The target was the bacterial large ribosomal subunit protein uL22.

Target sequence: MEAKAIAKGLRLSPIRARLVADMIRGKSVQEALTILNNVNNKSARLTKKVLDSAIANAVNNNGADAATLYVKEARVDAGPVMKRHFFDSRSHIGHRDHRTSHIVIVVATKN

Starting minibinder sequence: QTQEELMRRLQELFRRAVLADPEDPDDEGDGGTELVFPDGLPSPAALREMIEIFEADEEAERRRRRRQ

Here is the predicted structure of the unmutated complex.
Amino acid sequence: MEAKAIAKGLRLSPIRARLVADMIRGKSVQEALTILNNVNNKSARLTKKVLDSAIANAVNNNGADAATLYVKEARVDAGPVMKRHFFDSRSHIGHRDHRTSHIVIVVATKN
Amino acid sequence: QTQEELMRRLQELFRRAVLADPEDPDDEGDGGTELVFPDGLPSPAALREMIEIFEADEEAERRRRRRQ
């Protein structure tokens, strides 16, 4: 049994978010939540929201016992850099790139 | 109907959490941030639980900021 939740279009550095994902991969959901609550940064707070969503799906949709769940997959994909549809008549734009990340969390029951 | 309303509320809470803690303060109101559930829409019970958790987290984050 698996349940998946994805956060798309997060304004997070993929590198920083991957560090958080690496910490929780393979952990029980209880251990993962403890880790995320002790990492005091934006990446951890948003990762926790995705993890909580996957857990809620597993418990409420599939009848899973939270005590049996673990983080089967924790992955951060780089999203698109900001795509401009707007330009001035000079075509000169020197703005910062807007990095986005996608956080993918899969929880599953242990056998 | 109710499932759609709960989903819309959840997306609103998620978007607020992302914007309230910006890494880059130059926020142009990008509405592209969203939660996605590839296996289908969560049940109303799952959505209510997610909403409760997100609301509690939002309040806890507000308290943390005020105490600094």

All structures and binding changes described here were computed from predicted interfaces, and none was measured.

## Round 1: E12R+E23D+D24T+L35I

In the binder's long loop, Glu23 formed a salt bridge with target Arg16, and in its strand, Leu35 lay against target Ala7. Glu12 in the first helix and Asp24 in the loop had no lasting contacts. The E12R+E23D+D24T+L35I variant was predicted to bind more tightly than the start and became the working design.

Asp23 now paired with target Arg45 and hydrogen-bonded to the backbone of target Lys42, a residue also engaged by binder Thr24 and Glu28. Ile35 only grazed the target, and binder Val18 and Thr33 lost hydrogen bonds. The polar network around these basic target residues probably helped, although no substitution was tested alone.

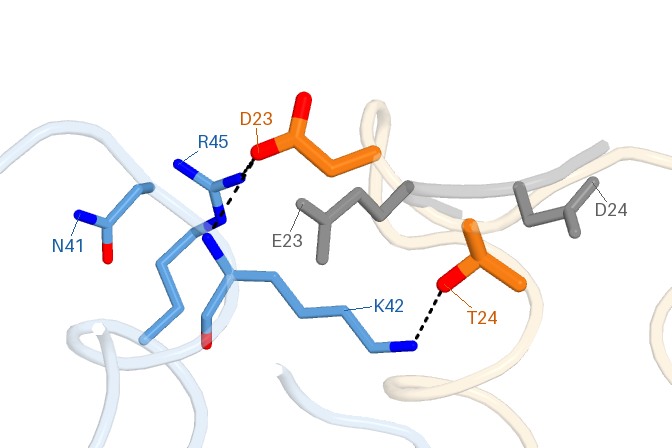
E23D+D24T near target Asn41, Lys42 and Arg45, with the old binder laid onto the new pose, old side chains gray, new ones orange and target residues blue. The close-ups each come from a single predicted structure, whose polar contacts are dashed; some don't hold up in repeat predictions, and the text doesn't count them.

## Round 2: D21K+I53S

Binder loop residue Asp21 touched target Lys42 and paired with target Arg45, while Ile53 in the second helix rested on target Asp52. The binder with D21K+I53S was a weaker predicted hit than the working design and was dropped.

Ser53 hydrogen-bonded to target Asp52, but Lys21 found no steady partner, and binder Asp23 lost its contacts. Placing a positive charge beside a basic target patch may have unsettled the loop.

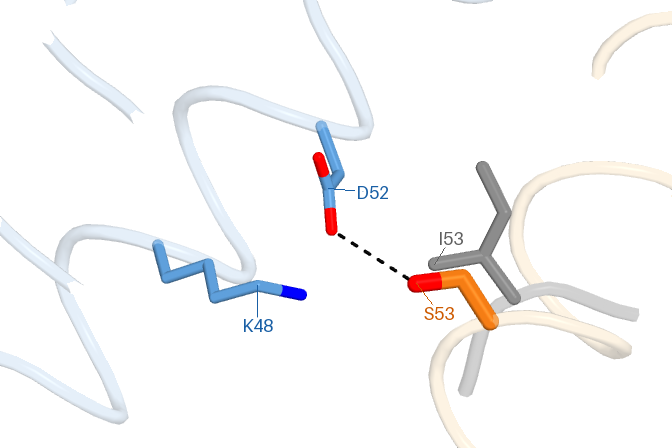
I53S beside target Lys48 and Asp52.

## Round 3: T33I+E34Q

Binder Thr33, just before the strand, touched target Leu10, and strand residue Glu34 shared a backbone hydrogen bond with target Lys8. With T33I+E34Q in place, modelled binding was about the same, and the working design stood.

Ile33 only brushed target Lys8 and Gly9. Gln34 preserved the strand pairing, presumably because a bond between backbones does not require a particular side chain.

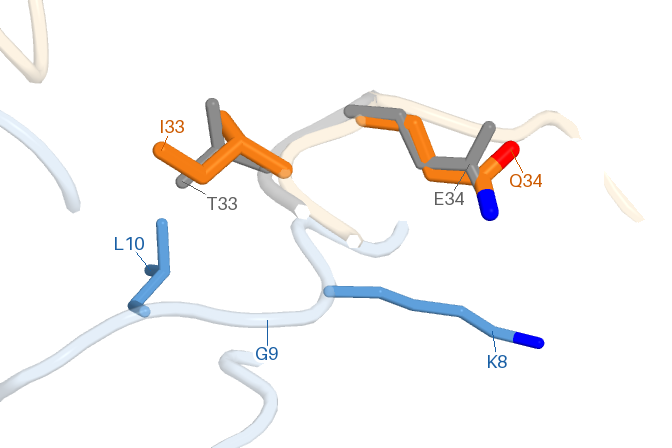
T33I+E34Q beside target Lys8, Gly9 and Leu10.

## Round 4: F14L+V36A

Phe14 in the binder's first helix contacted target Ala7, Leu10 and Lys49. Strand residue Val36 touched target Ile6 and Lys8 and bonded to the Ile6 backbone. F14L+V36A tended to leave predicted binding alone and was not adopted.

Leu14 made only marginal contact, while Ala36 retained the backbone bond and the packing against target Lys8. Bulk at these positions appeared dispensable.

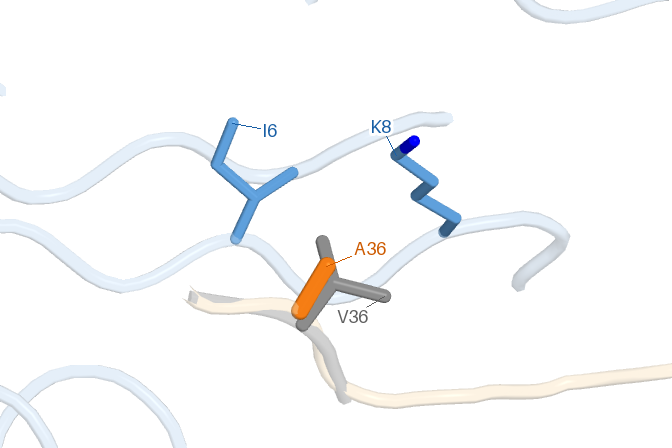
V36A beside target Ile6 and Lys8.

## Round 5: P42G+S43L

In the loop leading into the binder's second helix, Pro42 rested on target Asn57, and Ser43 hydrogen-bonded to target Asn61 through both backbone and side chain. Predicted affinity for P42G+S43L was severely compromised, and the pair was rejected.

The variant could not be placed reliably on the target, so its contacts were unknown. Exchanging rigid proline for flexible glycine may have loosened the loop, and leucine lacked serine's hydrogen-bonding hydroxyl.

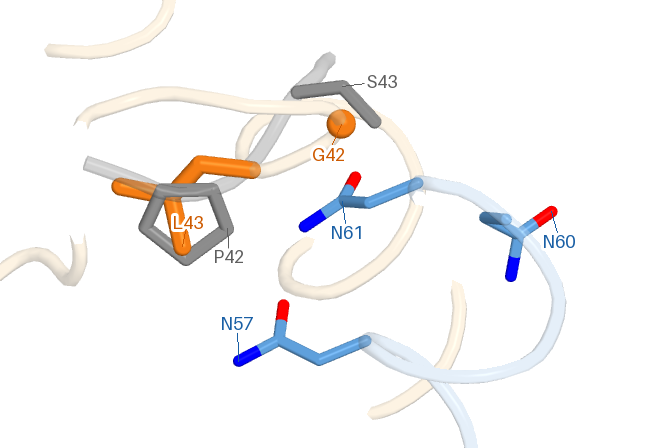
P42G+S43L laid onto the earlier design's pose, with target Asn57, Asn60 and Asn61.

## Round 6: D21E+I35L+F37L+P42E

Binder Phe37, just past the strand, lay against target Ala5 and Ser53, spanning a strand and a helix. Asp21 paired with target Arg45, Ile35 skimmed the surface, and Pro42 met target Asn57. The D21E+I35L+F37L+P42E variant was expected to bind far less tightly than the working design and was discarded.

Glu21 kept the salt bridge, but binder Asp23 disengaged. Leu35 reached target Ser53, Leu37 retained only target Ala5, and Glu42 left target Asn57. Lost packing and a disturbed loop could both have contributed.

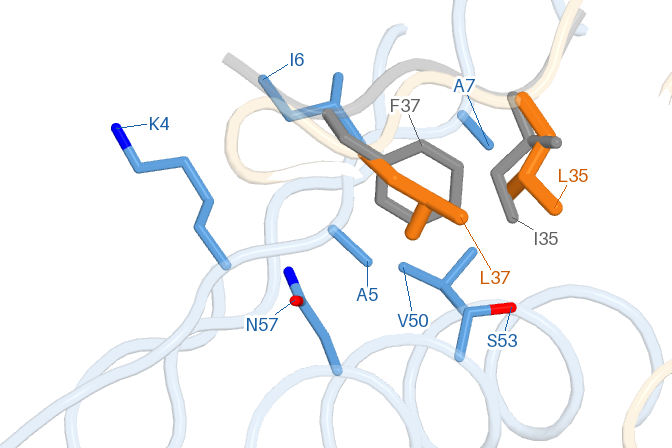
I35L+F37L among target Lys4, Ala5, Ile6, Ala7, Val50, Ser53 and Asn57.

## Round 7: D21I+P22D+F37Y+E49Q

Binder loop residues Asp21 and Pro22 contacted target Arg45, and Phe37 touched target Ala5 and Ser53. Glu49 in the second helix lay on target Ala56 and hydrogen-bonded to target Asn60. The binder with these substitutions was a weaker computed hit, so the working design remained.

Gln49 preserved its contacts, Tyr37 added a hydrogen bond to target Ser53, and Asp22 paired with target Lys42. However, binder positions 21 and 23 lost their salt bridges to target Arg45, which may have outweighed those additions.

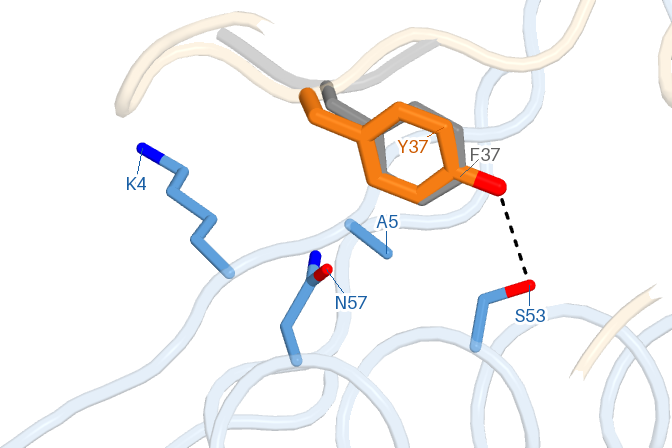
F37Y among target Lys4, Ala5, Ser53 and Asn57.

## Round 8: P42L+A46S

Binder Pro42 sat against target Asn57, and Ala46, early in the second helix, against target Asn60. With P42L+A46S in place, predicted binding was much weaker, and neither substitution was kept.

No dependable bound arrangement emerged. As in rounds 5 and 6, proline's constraint on the backbone may have been missed, although the contribution of Ser46 could not be separated.

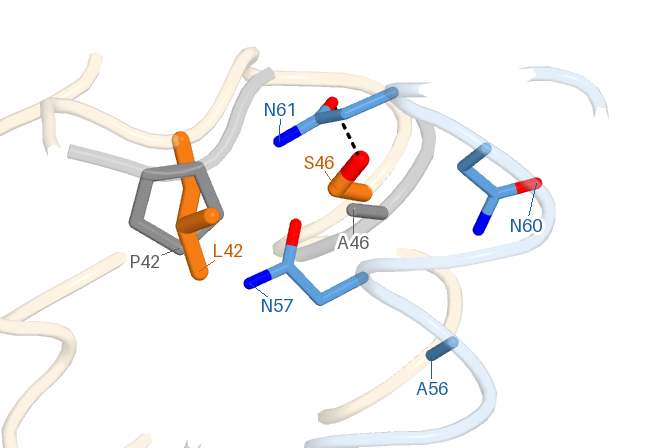
P42L+A46S near target Ala56, Asn57, Asn60 and Asn61.

## Round 9: E34K+F37M+P38A+A45I

Along and beyond the binder's strand, Glu34 paired with the backbone of target Lys8, Phe37 touched target Ala5 and Ser53, and Pro38 touched target Lys4 and Ile6. Ala45 in the second helix met target Asn60. This combination tended to worsen modelled binding and was set aside.

Lys34, Met37 and Ile45 kept the old partners, and Met37 also reached target Asn57, which binder Pro42 released. Ala38 gained a backbone bond to target Lys4 but lost target Ile6. The contacts gave no clear explanation, though the original rings may have fitted better.

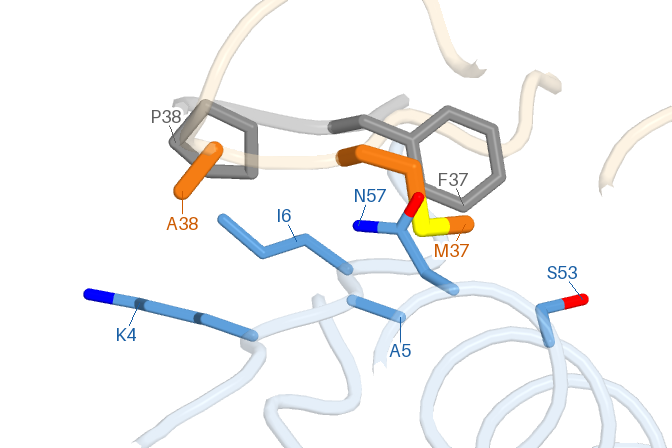
F37M+P38A among target Lys4, Ala5, Ile6, Ser53 and Asn57.

## Round 10: M50E+I53V

In the binder's second helix, Met50 covered target Ser53 and Ala56, and Ile53 touched target Asp52. Computed affinity for M50E+I53V fell sharply, leaving the working design unchanged.

Glu50 hydrogen-bonded to target Ser53 but left target Ala56 and lay against target Asp52, which Val53 now scarcely reached. Partly burying a carboxylate beside another acid probably cost more than the hydrogen bonds returned.

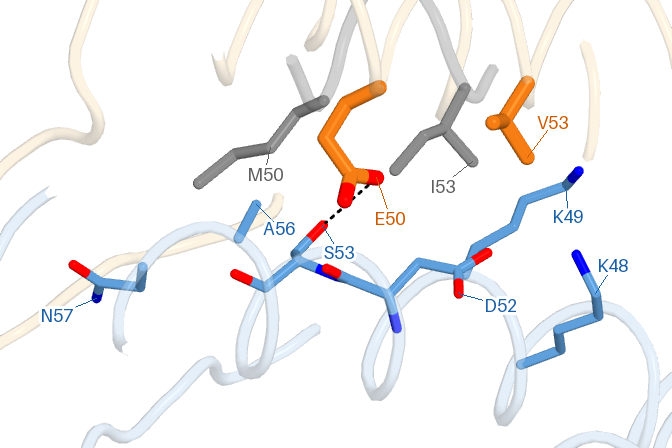
M50E+I53V facing target Lys48, Lys49, Asp52, Ser53, Ala56 and Asn57.

## Round 11: Q3P+G31S

Neither Gln3, near the start of the binder's first helix, nor Gly31, in its long loop, contacted the target consistently. The Q3P+G31S variant was predicted to bind more tightly and became the working design.

Pro3 had no steady partner either, and Ser31 only brushed target Gly9 and Arg11, so the contacts did not explain the gain. Replacing glycine may have reduced the loop's flexibility.

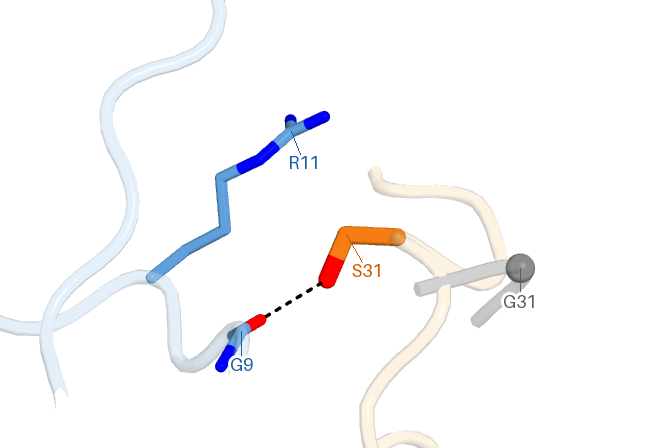
G31S near target Gly9 and Arg11.

## Round 12: D30T+T33V

In the same binder loop, Asp30 had no regular partner, while Thr33 now lay against target Gly9 and Leu10. The binder with D30T+T33V was a stronger predicted hit and was carried forward as the working design.

Thr30 and Val33 touched the target only lightly, but the backbone of binder Ser31 gained a hydrogen bond to target Arg11. Together, the substitutions may have settled the loop into a more suitable shape.

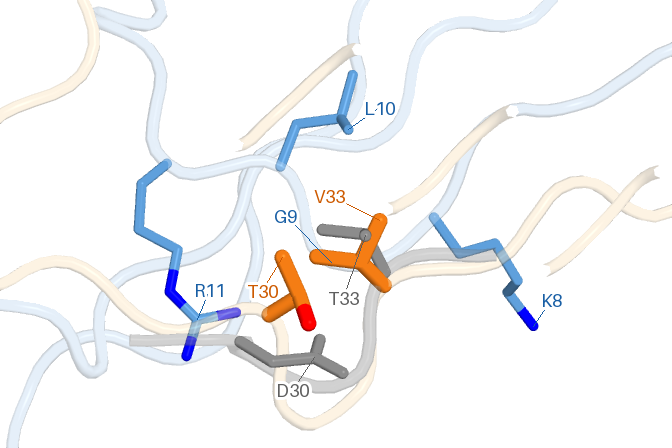
D30T+T33V beside target Lys8, Gly9, Leu10 and Arg11.

## Round 13: A17L+M50R

Ala17 in the binder's first helix touched target Lys49, and Met50 in the second covered target Ser53 and Ala56. With A17L+M50R in place, computed binding was far weaker, and the pair was rejected.

Leu17 kept its partner. Arg50 bonded to the backbone of target Asp52 but abandoned target Ala56, and binder Ala45 lost target Asn60. Both losses had also accompanied glutamate in round 10, suggesting that this site suited a nonpolar side chain better than either charge.

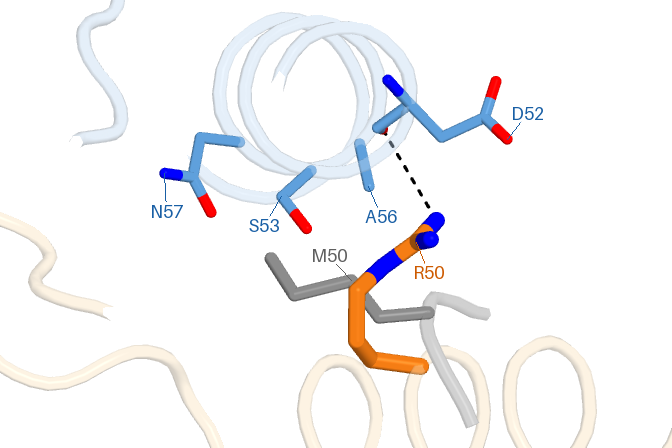
M50R facing target Asp52, Ser53, Ala56 and Asn57.

## Round 14: Q11N+D39E

Gln11 in the binder's first helix had no lasting contact, and loop residue Asp39 grazed target Lys4. Q11N+D39E tended to leave predicted binding where it was and was not retained.

Asn11 remained unengaged. The longer Glu39 lay against target Lys4 and bonded to its backbone, but also approached target Glu2, where repulsion may have cancelled the benefit.

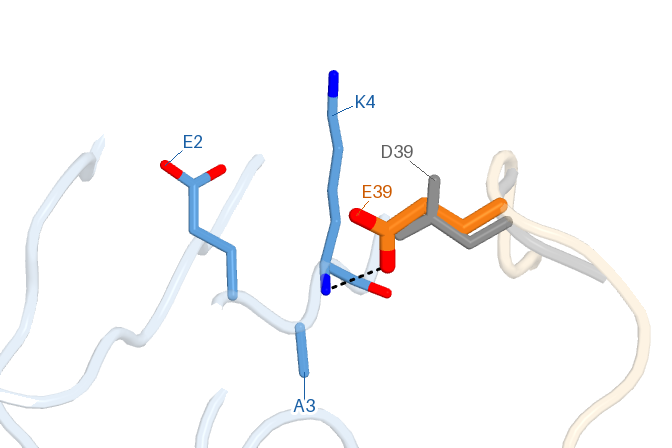
D39E near target Glu2, Ala3 and Lys4.

## Round 15: E49V+I51V

In the binder's second helix, Glu49 touched target Ala56 and hydrogen-bonded to target Asn60, whereas Ile51 had no steady partner. Predicted affinity for E49V+I51V was essentially unaltered, and the working design stood.

Val49 still touched target Ala56. The hydrogen bond disappeared, as did nearby packing on target Asn60 and the salt bridge from binder Asp57 to target Lys48, suggesting that these contacts added little net benefit.

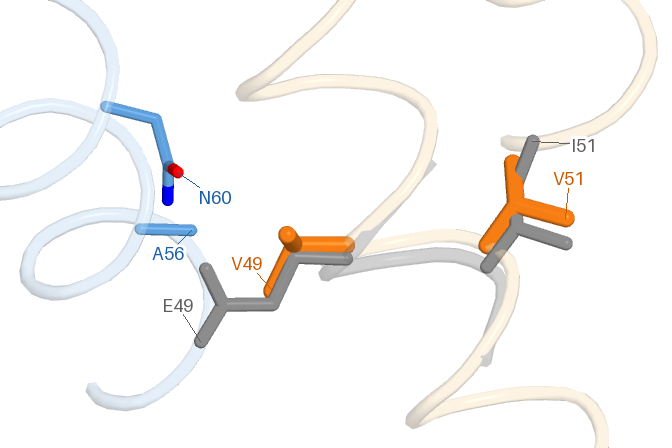
E49V+I51V with target Ala56 and Asn60.

## Round 16: P44A+I51V

Pro44 and Ile51, both in the binder's second helix, made no persistent target contacts. The P44A+I51V variant was expected to bind about as well as the working design and was not adopted.

Neither new residue engaged the target, which probably explained the tolerance.

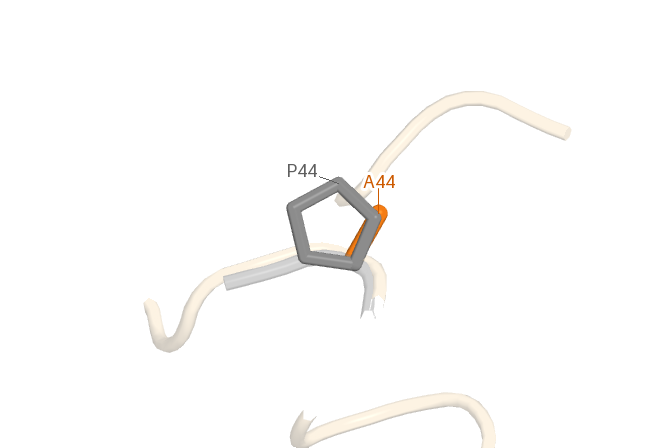
P44A, with no target residue close enough to be drawn.

## Round 17: S43T+E49A

Binder loop residue Ser43 hydrogen-bonded to target Asn61, and helical Glu49 contacted target Ala56 and Asn60. The binder with S43T+E49A was a comparable predicted hit and did not replace the working design.

Thr43 preserved the hydrogen bonds, presumably because it retained the hydroxyl that leucine had lacked. Ala49 hardly reached the target, again suggesting that glutamate was dispensable there.

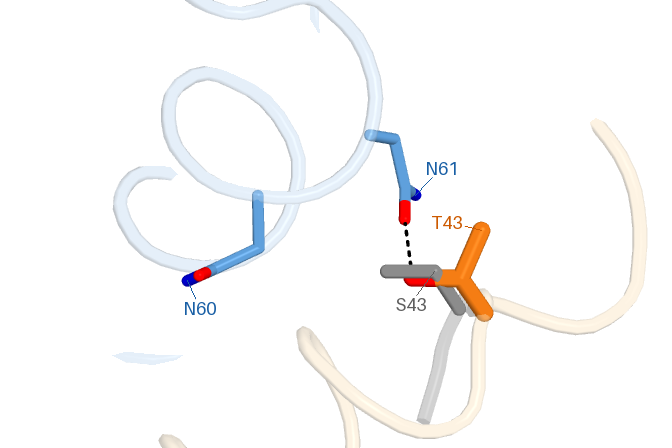
S43T beside target Asn60 and Asn61.

## The resulting design and the target's preferences

The best design combined rounds 1, 11 and 12 as Q3P+E12R+E23D+D24T+D30T+G31S+T33V+L35I. It was predicted to bind far better than the start, with a confidently modelled interface.

Final sequence: QTPEELMRRLQRLFRRAVLADPDTPDDEGTSGVEIVFPDGLPSPAALREMIEIFEADEEAERRRRRRQ

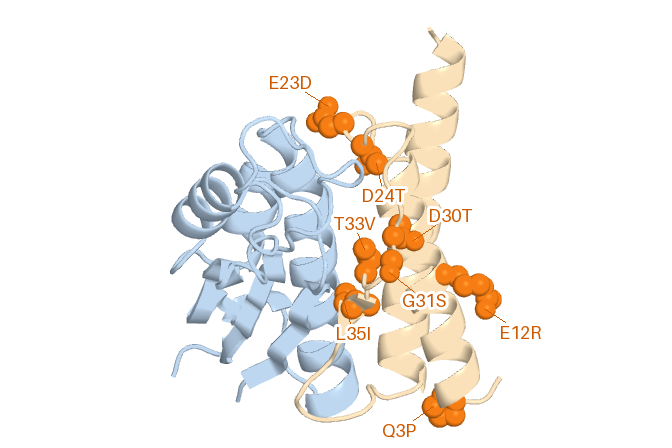
The whole final complex, with the target pale blue, the binder pale orange and side chains that differ from the start as orange spheres.

The predictions favored a binder that paired its backbone at positions 34 and 36 with target Lys8 and Ile6 while covering the adjacent target helix. They favored aromatic Phe37 against target Ala5 and Ser53, rigid Pro42 against target Asn57, and nonpolar Met50 over target Ser53 and Ala56, with serine or threonine at binder position 43 for target Asn61. In the binder's long loop, they favored acidic Asp21, Asp23 and Glu28 with polar Thr24 around target Lys42 and Arg45, and the combination of Thr30, Ser31 and Val33 near target Arg11.

Binder positions 14, 36 and 49 tolerated smaller side chains. The changes to avoid were replacing Asp21, Phe37 or Pro42 and placing a charge at position 50, although each lesson was inferred from substitutions made in groups. Where those features were lost, new hydrogen bonds did not rescue predicted binding.